User: My target is phosphoenolpyruvate synthase from Rhodobacterales, possibly just one domain of it: MSVGVQKMVKARTAGVAMSLDPVTGDRTRIVIDASWGLGELVVSGVVTPDNYTVEKVLEEIVDRKISDKHVELVGDETLGEAIERDVPDERRTISCLSDAEIMAVARLAKRLEKRNKCPQDVEWAFDADLPEGENLLALQSRPETIWSQKKKAKPSNAYATGMMGIVNTLNNPLGSKT

The starting design is a 69-residue minibinder: MLFEVSKELFEELQKQLLELEEKYPGDVYVYPGKKTPDYGTAMVGEDPNGIILYFLEKNGKYYVDVEIN

A model of the two together, with the target as the first chain:
């Protein structure tokens, strides 16, 4: 009998990234929620995560809200299950991602948005055991549905909207007057 | 591709984009951006052909970023 059992990720830090602002629908933002350990506590709302905002096009961190991350969920390999434990005081109120890590998560979300051609809701983790530069895992990615249903893709190669005219002006600004 | 533009061209192209949304309702969409005084996207436009325009301001400079998907 084949069993599709996935190994428990050894998450040092985990969370979610949205390639838009989920409150406003602002597509110029990547919004990241992160905390220590496994991401279930972030998704369920048990822990108040660190919250980071990245300007998507300029790729700049524009906001950081650091929270008191009082509890983490860690894997117990002896029991084969996850357990909650208190986060030590020195870790509770420091940022759980470096700036480089914030940008790595943002770029992952941006790549997945480009691949899927719509904003994405990404579950991610930094694995505790994998080498730096190879330790960011995309655990799940799904289309964002609240704001993205506003847009309808046209199944056509028609260019009747006039948007290419703006692009042509950018490539040849003196010609735009005619 | 990222184009640095004059403030005047930036505003003219925003006006043209808004006119296209009015002319092609349901096909051209314009979204407001969010910016601080020094950074951010002022406006985003897109169409069903996969053209996306980001109108950006940074430190008193004006940019239009073009994506074609």
């Amino acid at each position: 009998m084949s069993v599709g059992v996935q190994k428990m990720v050894k998450a040092r830090t985990a969370g979610v990234a949205m390639s838009l602002d989920p409150v406003t629908g602002d597509r110029t933002r990547i919004v990241i929620d992160a905390s220590w350990g496994l991401g279930e506590l972030v998704v369920s709302g048990v822990v108040t995560p660190d919250n980071y905002t990245v300007e998507k096009v300029l790729e700049e961190i524009v906001d950081r809200k650091i929270s008191d991350k009082h509890v983490e969920l860690v894997g117990d390999e002896t029991l084969g299950e996850a357990i909650e434990r208190d986060v030590p005081d020195e870790r509770r109120t420091i940022s759980c991602l470096s700036d480089a890590e914030i940008m790595a998560v943002a770029r992952l979300a941006k790549r997945l948005e480009k691949r899927n051609k719509c904003p994405q809701d990404v579950e991610w983790a930094f694995d505790a055991d994998l080498p730096e530069g190879e330790n960011l895992l995309a655990l799940q990615s799904r289309p964002e549905t609240i704001w993205s249903q506003k847009k309808k893709a046209k199944p056509s190669n028609a260019y009747a909207t006039g948007m290419m005219g703006i692009v042509n002006t950018l490539n040849n600004p003196l010609g735009s007057k005619t | 591709m990222l184009f640095e533009v004059s403030k005047e061209l930036f505003e003219e192209l925003q006006k043209q984009l808004l006119e296209l949304e009015e002319k092609y309702p349901g096909d051209v969409y314009v979204y407001p951006g969010k910016k601080t005084p020094d950074y951010g996207t002022a406006m985003v436009g897109e169409d069903p052909n996969g053209i996306i325009l980001y109108f950006l301001e940074k430190n008193g400079k004006y940019y239009v970023d073009v994506e074609i998907n």

How does it sit on the target?

Advisor: The prediction cannot place it reliably, so no contacts can be assigned to it. All structures and binding effects here are computed, and none should be taken as an experimental result.

User: Call the best design so far the reference, and make each substitution on that. Briefly: tyrosine in place of the binder's Leu9, in the first helix, and binding?

Advisor: It is predicted to impair it. The binder has no dependable position with either residue, so contacts cannot explain the drop. Leu9 stays.

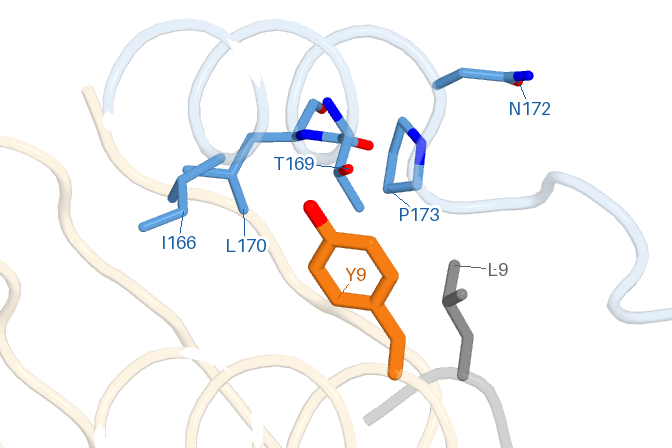
Tyrosine in place of Leu9 near the target's Ile166, Thr169 and Leu170, with the old side chain gray, the new one orange and target residues blue. Throughout, dashed lines are the polar contacts of just the one model drawn; the text counts only contacts that most of the models share.

User: The binder's Phe3, in the first strand, has no known partner either. Does glutamate in its place leave the target bound more firmly in the model?

Advisor: No, less firmly, by the prediction. An aromatic ring gives way to a negative charge, but the pose remains uncertain and offers no explanation. The reference is unchanged.

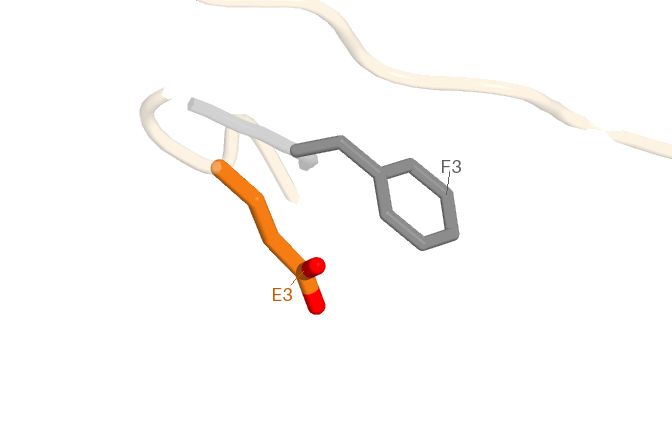
Glutamate in place of Phe3, with the old binder laid onto the new pose and no target residue near enough to draw.

User: Take glutamine in place of the binder's loop residue Pro48, with tryptophan in place of Val66 in the fifth strand. Neither has contacts to go on. Should the binder stick better?

Advisor: No, predicted binding gets worse, and the pair is dropped. The binder still finds no settled position, and the two effects cannot be separated.

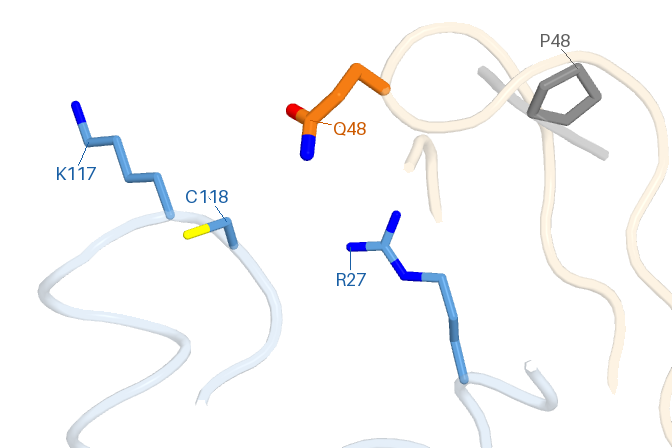
Glutamine in place of Pro48 near the target's Arg27, Lys117 and Cys118, with the old binder laid onto the new pose.

User: The binder's Leu53 and Lys58, in the fourth strand, also lack assigned partners. What do tyrosine in place of Leu53 and leucine in place of Lys58 do to the strength of the complex?

Advisor: Together they are predicted to weaken it. With the placement still unresolved, the cause is unclear, and the starting design remains the reference.

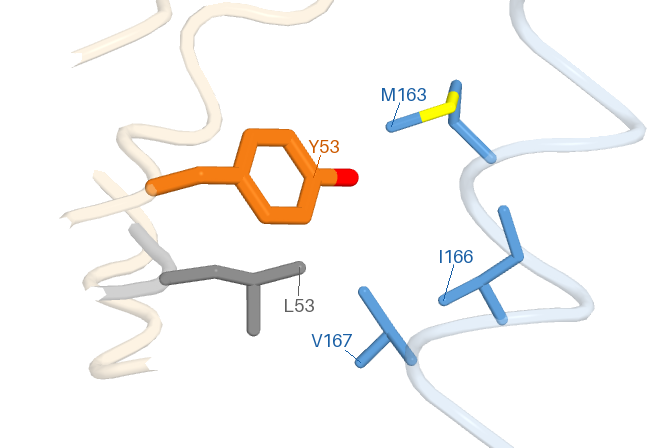
Tyrosine in place of Leu53 near the target's Met163, Ile166 and Val167.

User: Back to the binder's Phe3, with no established contact. Tyrosine in its place, and binding?

Advisor: It is predicted to improve it, and the binder now takes a defined position. Tyr3 rests against Leu170 and Asn171 in a target helix and hydrogen bonds to Asn171. Tyrosine probably suits this spot because it offers both a ring for packing, which glutamate lacks, and a hydroxyl, which phenylalanine lacks. This design becomes the reference.

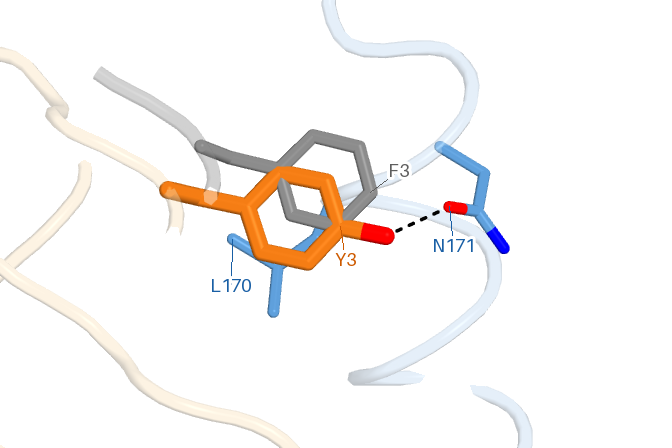
Tyrosine in place of Phe3 beside the target's Leu170 and Asn171.

User: In that pose, the binder's loop residue Tyr39 lies against the target's Glu55 and Val62 and hydrogen bonds to Glu60. Does valine in its place hold the target more firmly in the model?

Advisor: No, the modelled hold is less firm. Val39 touches only Glu55, although the binder's Tyr31 picks up the target's Lys151. Valine is probably too short to span these strand residues, and it has no hydroxyl for Glu60. Tyr39 stays.

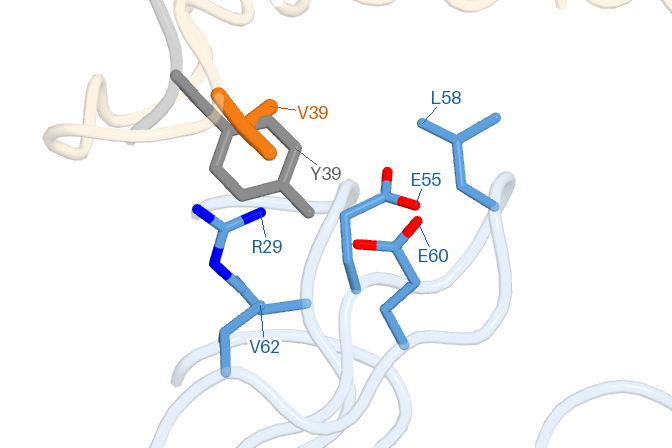
Valine in place of Tyr39 near the target's Glu55, Glu60 and Val62.

User: Would asparagine in place of the same Tyr39 make the binder stick better?

Advisor: No, it is expected to bind worse, so it is not kept. Asn39 makes no lasting contact, and the binder's Tyr29 loses a hydrogen bond to the backbone of the target's Lys152. Since a small polar residue and a small nonpolar one both fall short, the position seems to need tyrosine's reach and broad ring.

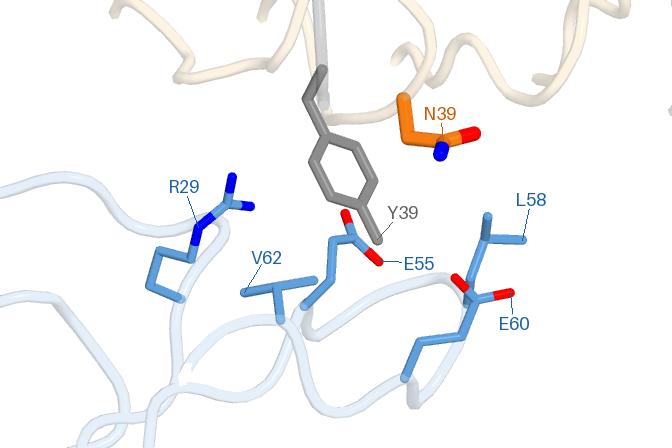
Asparagine in place of Tyr39 near the target's Glu55, Glu60 and Val62.

User: The binder's Asp47, in the third strand, hydrogen bonds to the target's Thr161 and touches both it and Met163. What does isoleucine in its place do to the complex?

Advisor: It is predicted to weaken it greatly, and the binder can no longer be placed with confidence. Isoleucine's side chain cannot hydrogen bond, which suggests that the polar link to Thr161 helps anchor the binder. Asp47 remains.

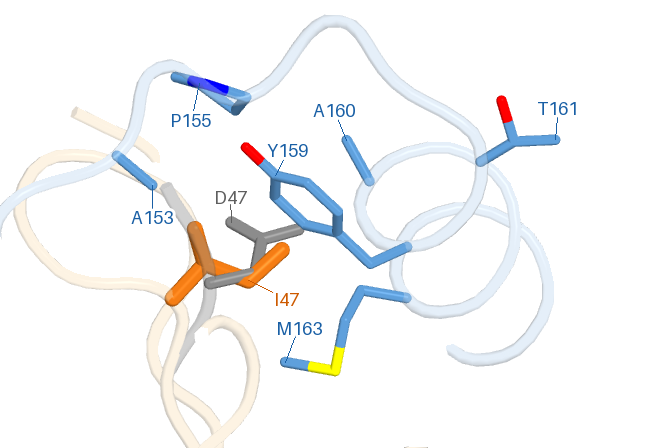
Isoleucine in place of Asp47 near the target's Ala160, Thr161 and Met163.

User: The binder's Asp27, in a loop, hydrogen bonds to the target's Ser156. Briefly: tryptophan in its place, and binding?

Advisor: It impairs predicted binding severely, and the pose becomes uncertain. A bulky ring probably cannot stand in for a compact hydrogen bond acceptor against this target loop. The reference keeps Asp27.

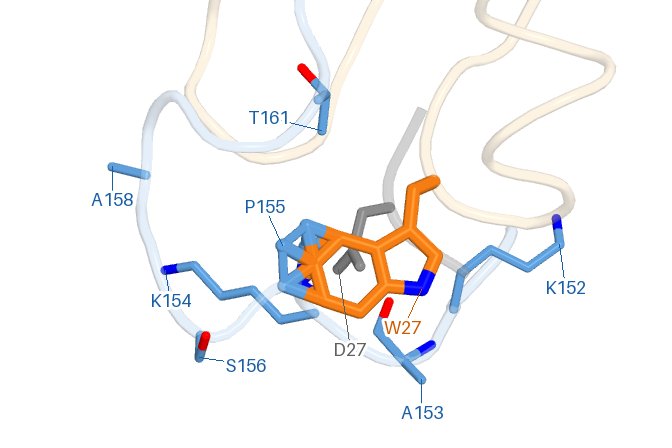
Tryptophan in place of Asp27 near the target's Lys154, Pro155 and Ser156.

User: The binder's loop residue Thr41 has no consistent partner, and Ala42, in the third strand, only grazes the target's Thr28. With aspartate in place of Thr41 and serine in place of Ala42, is the modelled grip firmer?

Advisor: Yes, it is predicted to be firmer, and both carry forward. Ser42 packs against Thr28 and hydrogen bonds to it, while Asp41 stays clear of the target. Elsewhere, the backbone of the binder's Val30 gains a hydrogen bond to the target's Lys150, and the binder's Tyr29 loses its bond to Lys152. The serine hydroxyl is a plausible cause, but neither substitution is tested alone.

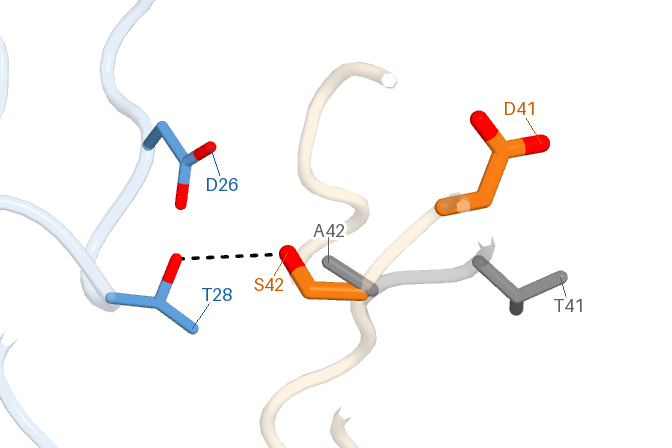
Serine in place of Ala42 and aspartate in place of Thr41 near the target's Asp26 and Thr28.

User: The binder's Leu56, in the fourth strand, rests on the target's Glu55, Val57 and Leu58. Does isoleucine in its place make the binder stick better?

Advisor: Yes, predicted binding improves, giving a new reference. Ile56 keeps Val57 and trades Glu55 and Leu58 for Thr28. The binder's Tyr31 and Pro32 gain the target's Leu20 and Trp147, respectively, while its Val30 and Tyr31 let go of the target's Lys150. Isoleucine's branched shape favors strands and may fit better here, though the scattered shifts leave the reason uncertain.

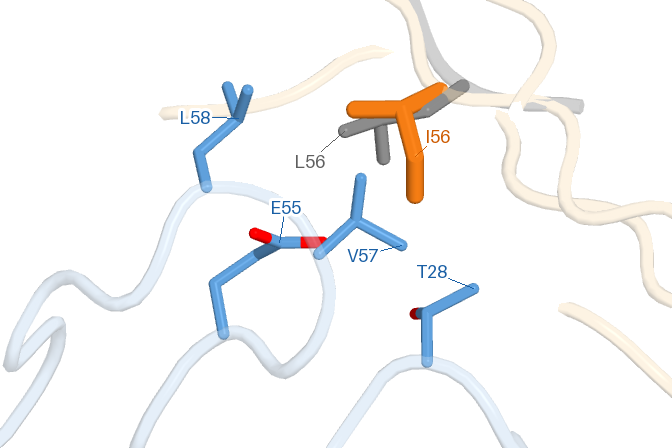
Isoleucine in place of Leu56 among the target's Thr28, Glu55, Val57 and Leu58.

User: The binder's Glu22, in the first helix, has no steady partner. Its loop residue Tyr24 touches the target's Thr161 and hydrogen bonds to the backbone of Ala160. What do lysine in place of Glu22 and histidine in place of Tyr24 do to the complex?

Advisor: They are predicted to strengthen it, and both join the reference. His24 still touches Thr161 and now hydrogen bonds to the backbone of both Ala160 and Thr161. Lys22 stays out of contact, and the recently gained packing against the target's Leu20 and Trp147 disappears. The smaller ring may fit the loop's backbone more closely, but the gain belongs to the pair.

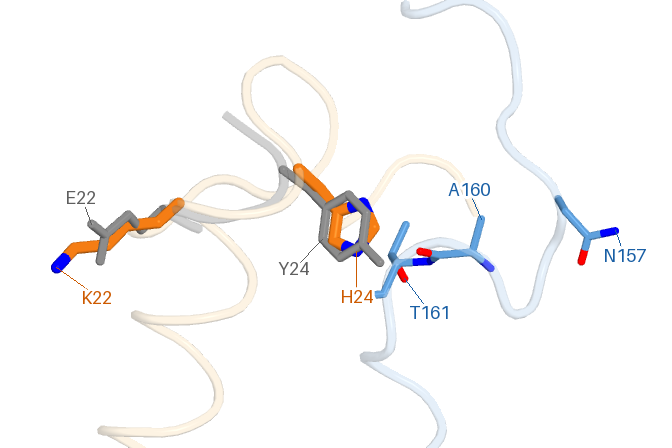
Histidine in place of Tyr24 and lysine in place of Glu22 near the target's Asn157, Ala160 and Thr161.

User: Along with His24 on that loop, the binder has Ile51, in the fourth strand, against the target's Met163 and Met164. Lysine in place of His24 plus threonine in place of Ile51, and binding?

Advisor: They sharply impair predicted binding, so neither is kept. Lys24 holds no steady contact, and Thr51 retains only Met163. The binder's Leu20 loses Met163, and its Val28 and Pro48 lose Thr161, although its Leu17 gains the target's Ile166. A flexible lysine may fail to pin the loop, and a polar threonine may suit the methionines poorly. Either or both could be responsible.

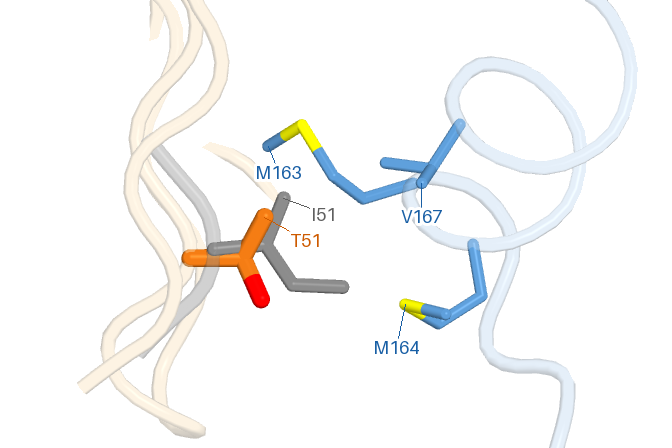
Threonine in place of Ile51 near the target's Met163, Met164 and Val167.

User: The binder's Tyr31, in the second strand, lies against the target's Arg27 and hydrogen bonds to it. Does arginine in its place leave the target more firmly bound in the model?

Advisor: No, far less firmly, by the prediction, and no reliable pose remains. An aromatic ring can stack against Arg27, whereas another arginine probably brings charge repulsion. Tyr31 stays.

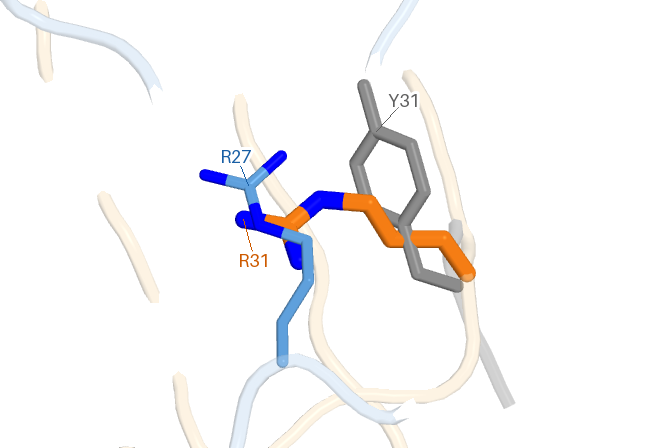
Arginine in place of Tyr31 near the target's Arg27, with the variant laid onto the earlier design's pose.

User: The binder's Asp47 still engages the target's Thr161 and Met163. Its Lys58 touches the target's Leu58 and Glu60, forming a salt bridge with the latter. Do lysine in place of Asp47 and arginine in place of Lys58 make it stick better?

Advisor: No, predicted binding is much worse, and the reference stands. Arg58 keeps the salt bridge and the Leu58 contact but no longer packs against Glu60. Lys47 moves to the target's Tyr159 and Ala160. The binder's His24 and Val28 also lose Thr161, while its Leu17 gains Ile166. Disruption around Thr161 is the likelier cause, in line with the isoleucine result at position 47, though a cost from Arg58 cannot be excluded.

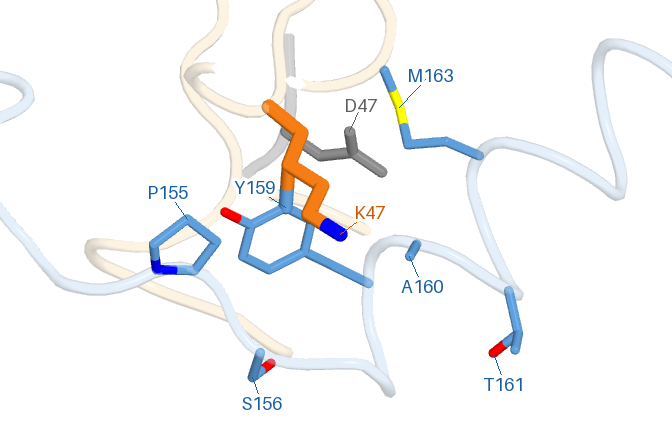
Lysine in place of Asp47 near the target's Tyr159, Ala160, Thr161 and Met163.

User: Which design comes out best overall?

Advisor: The one carrying Tyr3, Lys22, His24, Asp41, Ser42 and Ile56: MLYEVSKELFEELQKQLLELEKKHPGDVYVYPGKKTPDYGDSMVGEDPNGIILYFIEKNGKYYVDVEIN

It is predicted to bind far better than the starting design, with a confidently modelled interface.

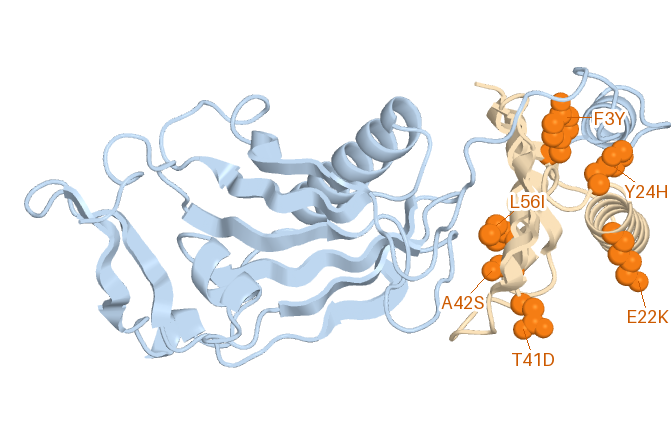
The whole final complex, with the target pale blue, the binder pale orange and the side chains that differ from the start as orange spheres.

User: So what does this target want from a binder?

Advisor: The predictions favor nonpolar cover for the target's helix from Met163 to Leu170, supplied by the binder's Leu13, Leu17, Leu20, Ile51, Leu53, Val64 and Val66, though most of these are untested individually. At the helix's far end, they favor a ring with a hydroxyl, binder Tyr3, against Asn171.

The target's loop from Ser156 to Thr161 appears to want compact hydrogen bonding partners, here the binder's Asp27, Asp47 and His24. On the other side of the site, the predictions favor binder Tyr31 against target Arg27, and binder Tyr39 reaching across target Glu55, Glu60 and Val62. The binder's branched Ile56 suits the target's Thr28 and Val57, and its Lys58 supplies a positive charge for Glu60. The case for Lys22, His24, Asp41 and Ser42 rests on paired substitutions.

The predictions argue against shortening the binder's Tyr39, putting a bulky ring at its position 27 or facing the target's Arg27 with another arginine. They also argue against giving up the hydrogen bonds to Thr161, since every design that replaces Asp47 or His24 is predicted to bind far worse.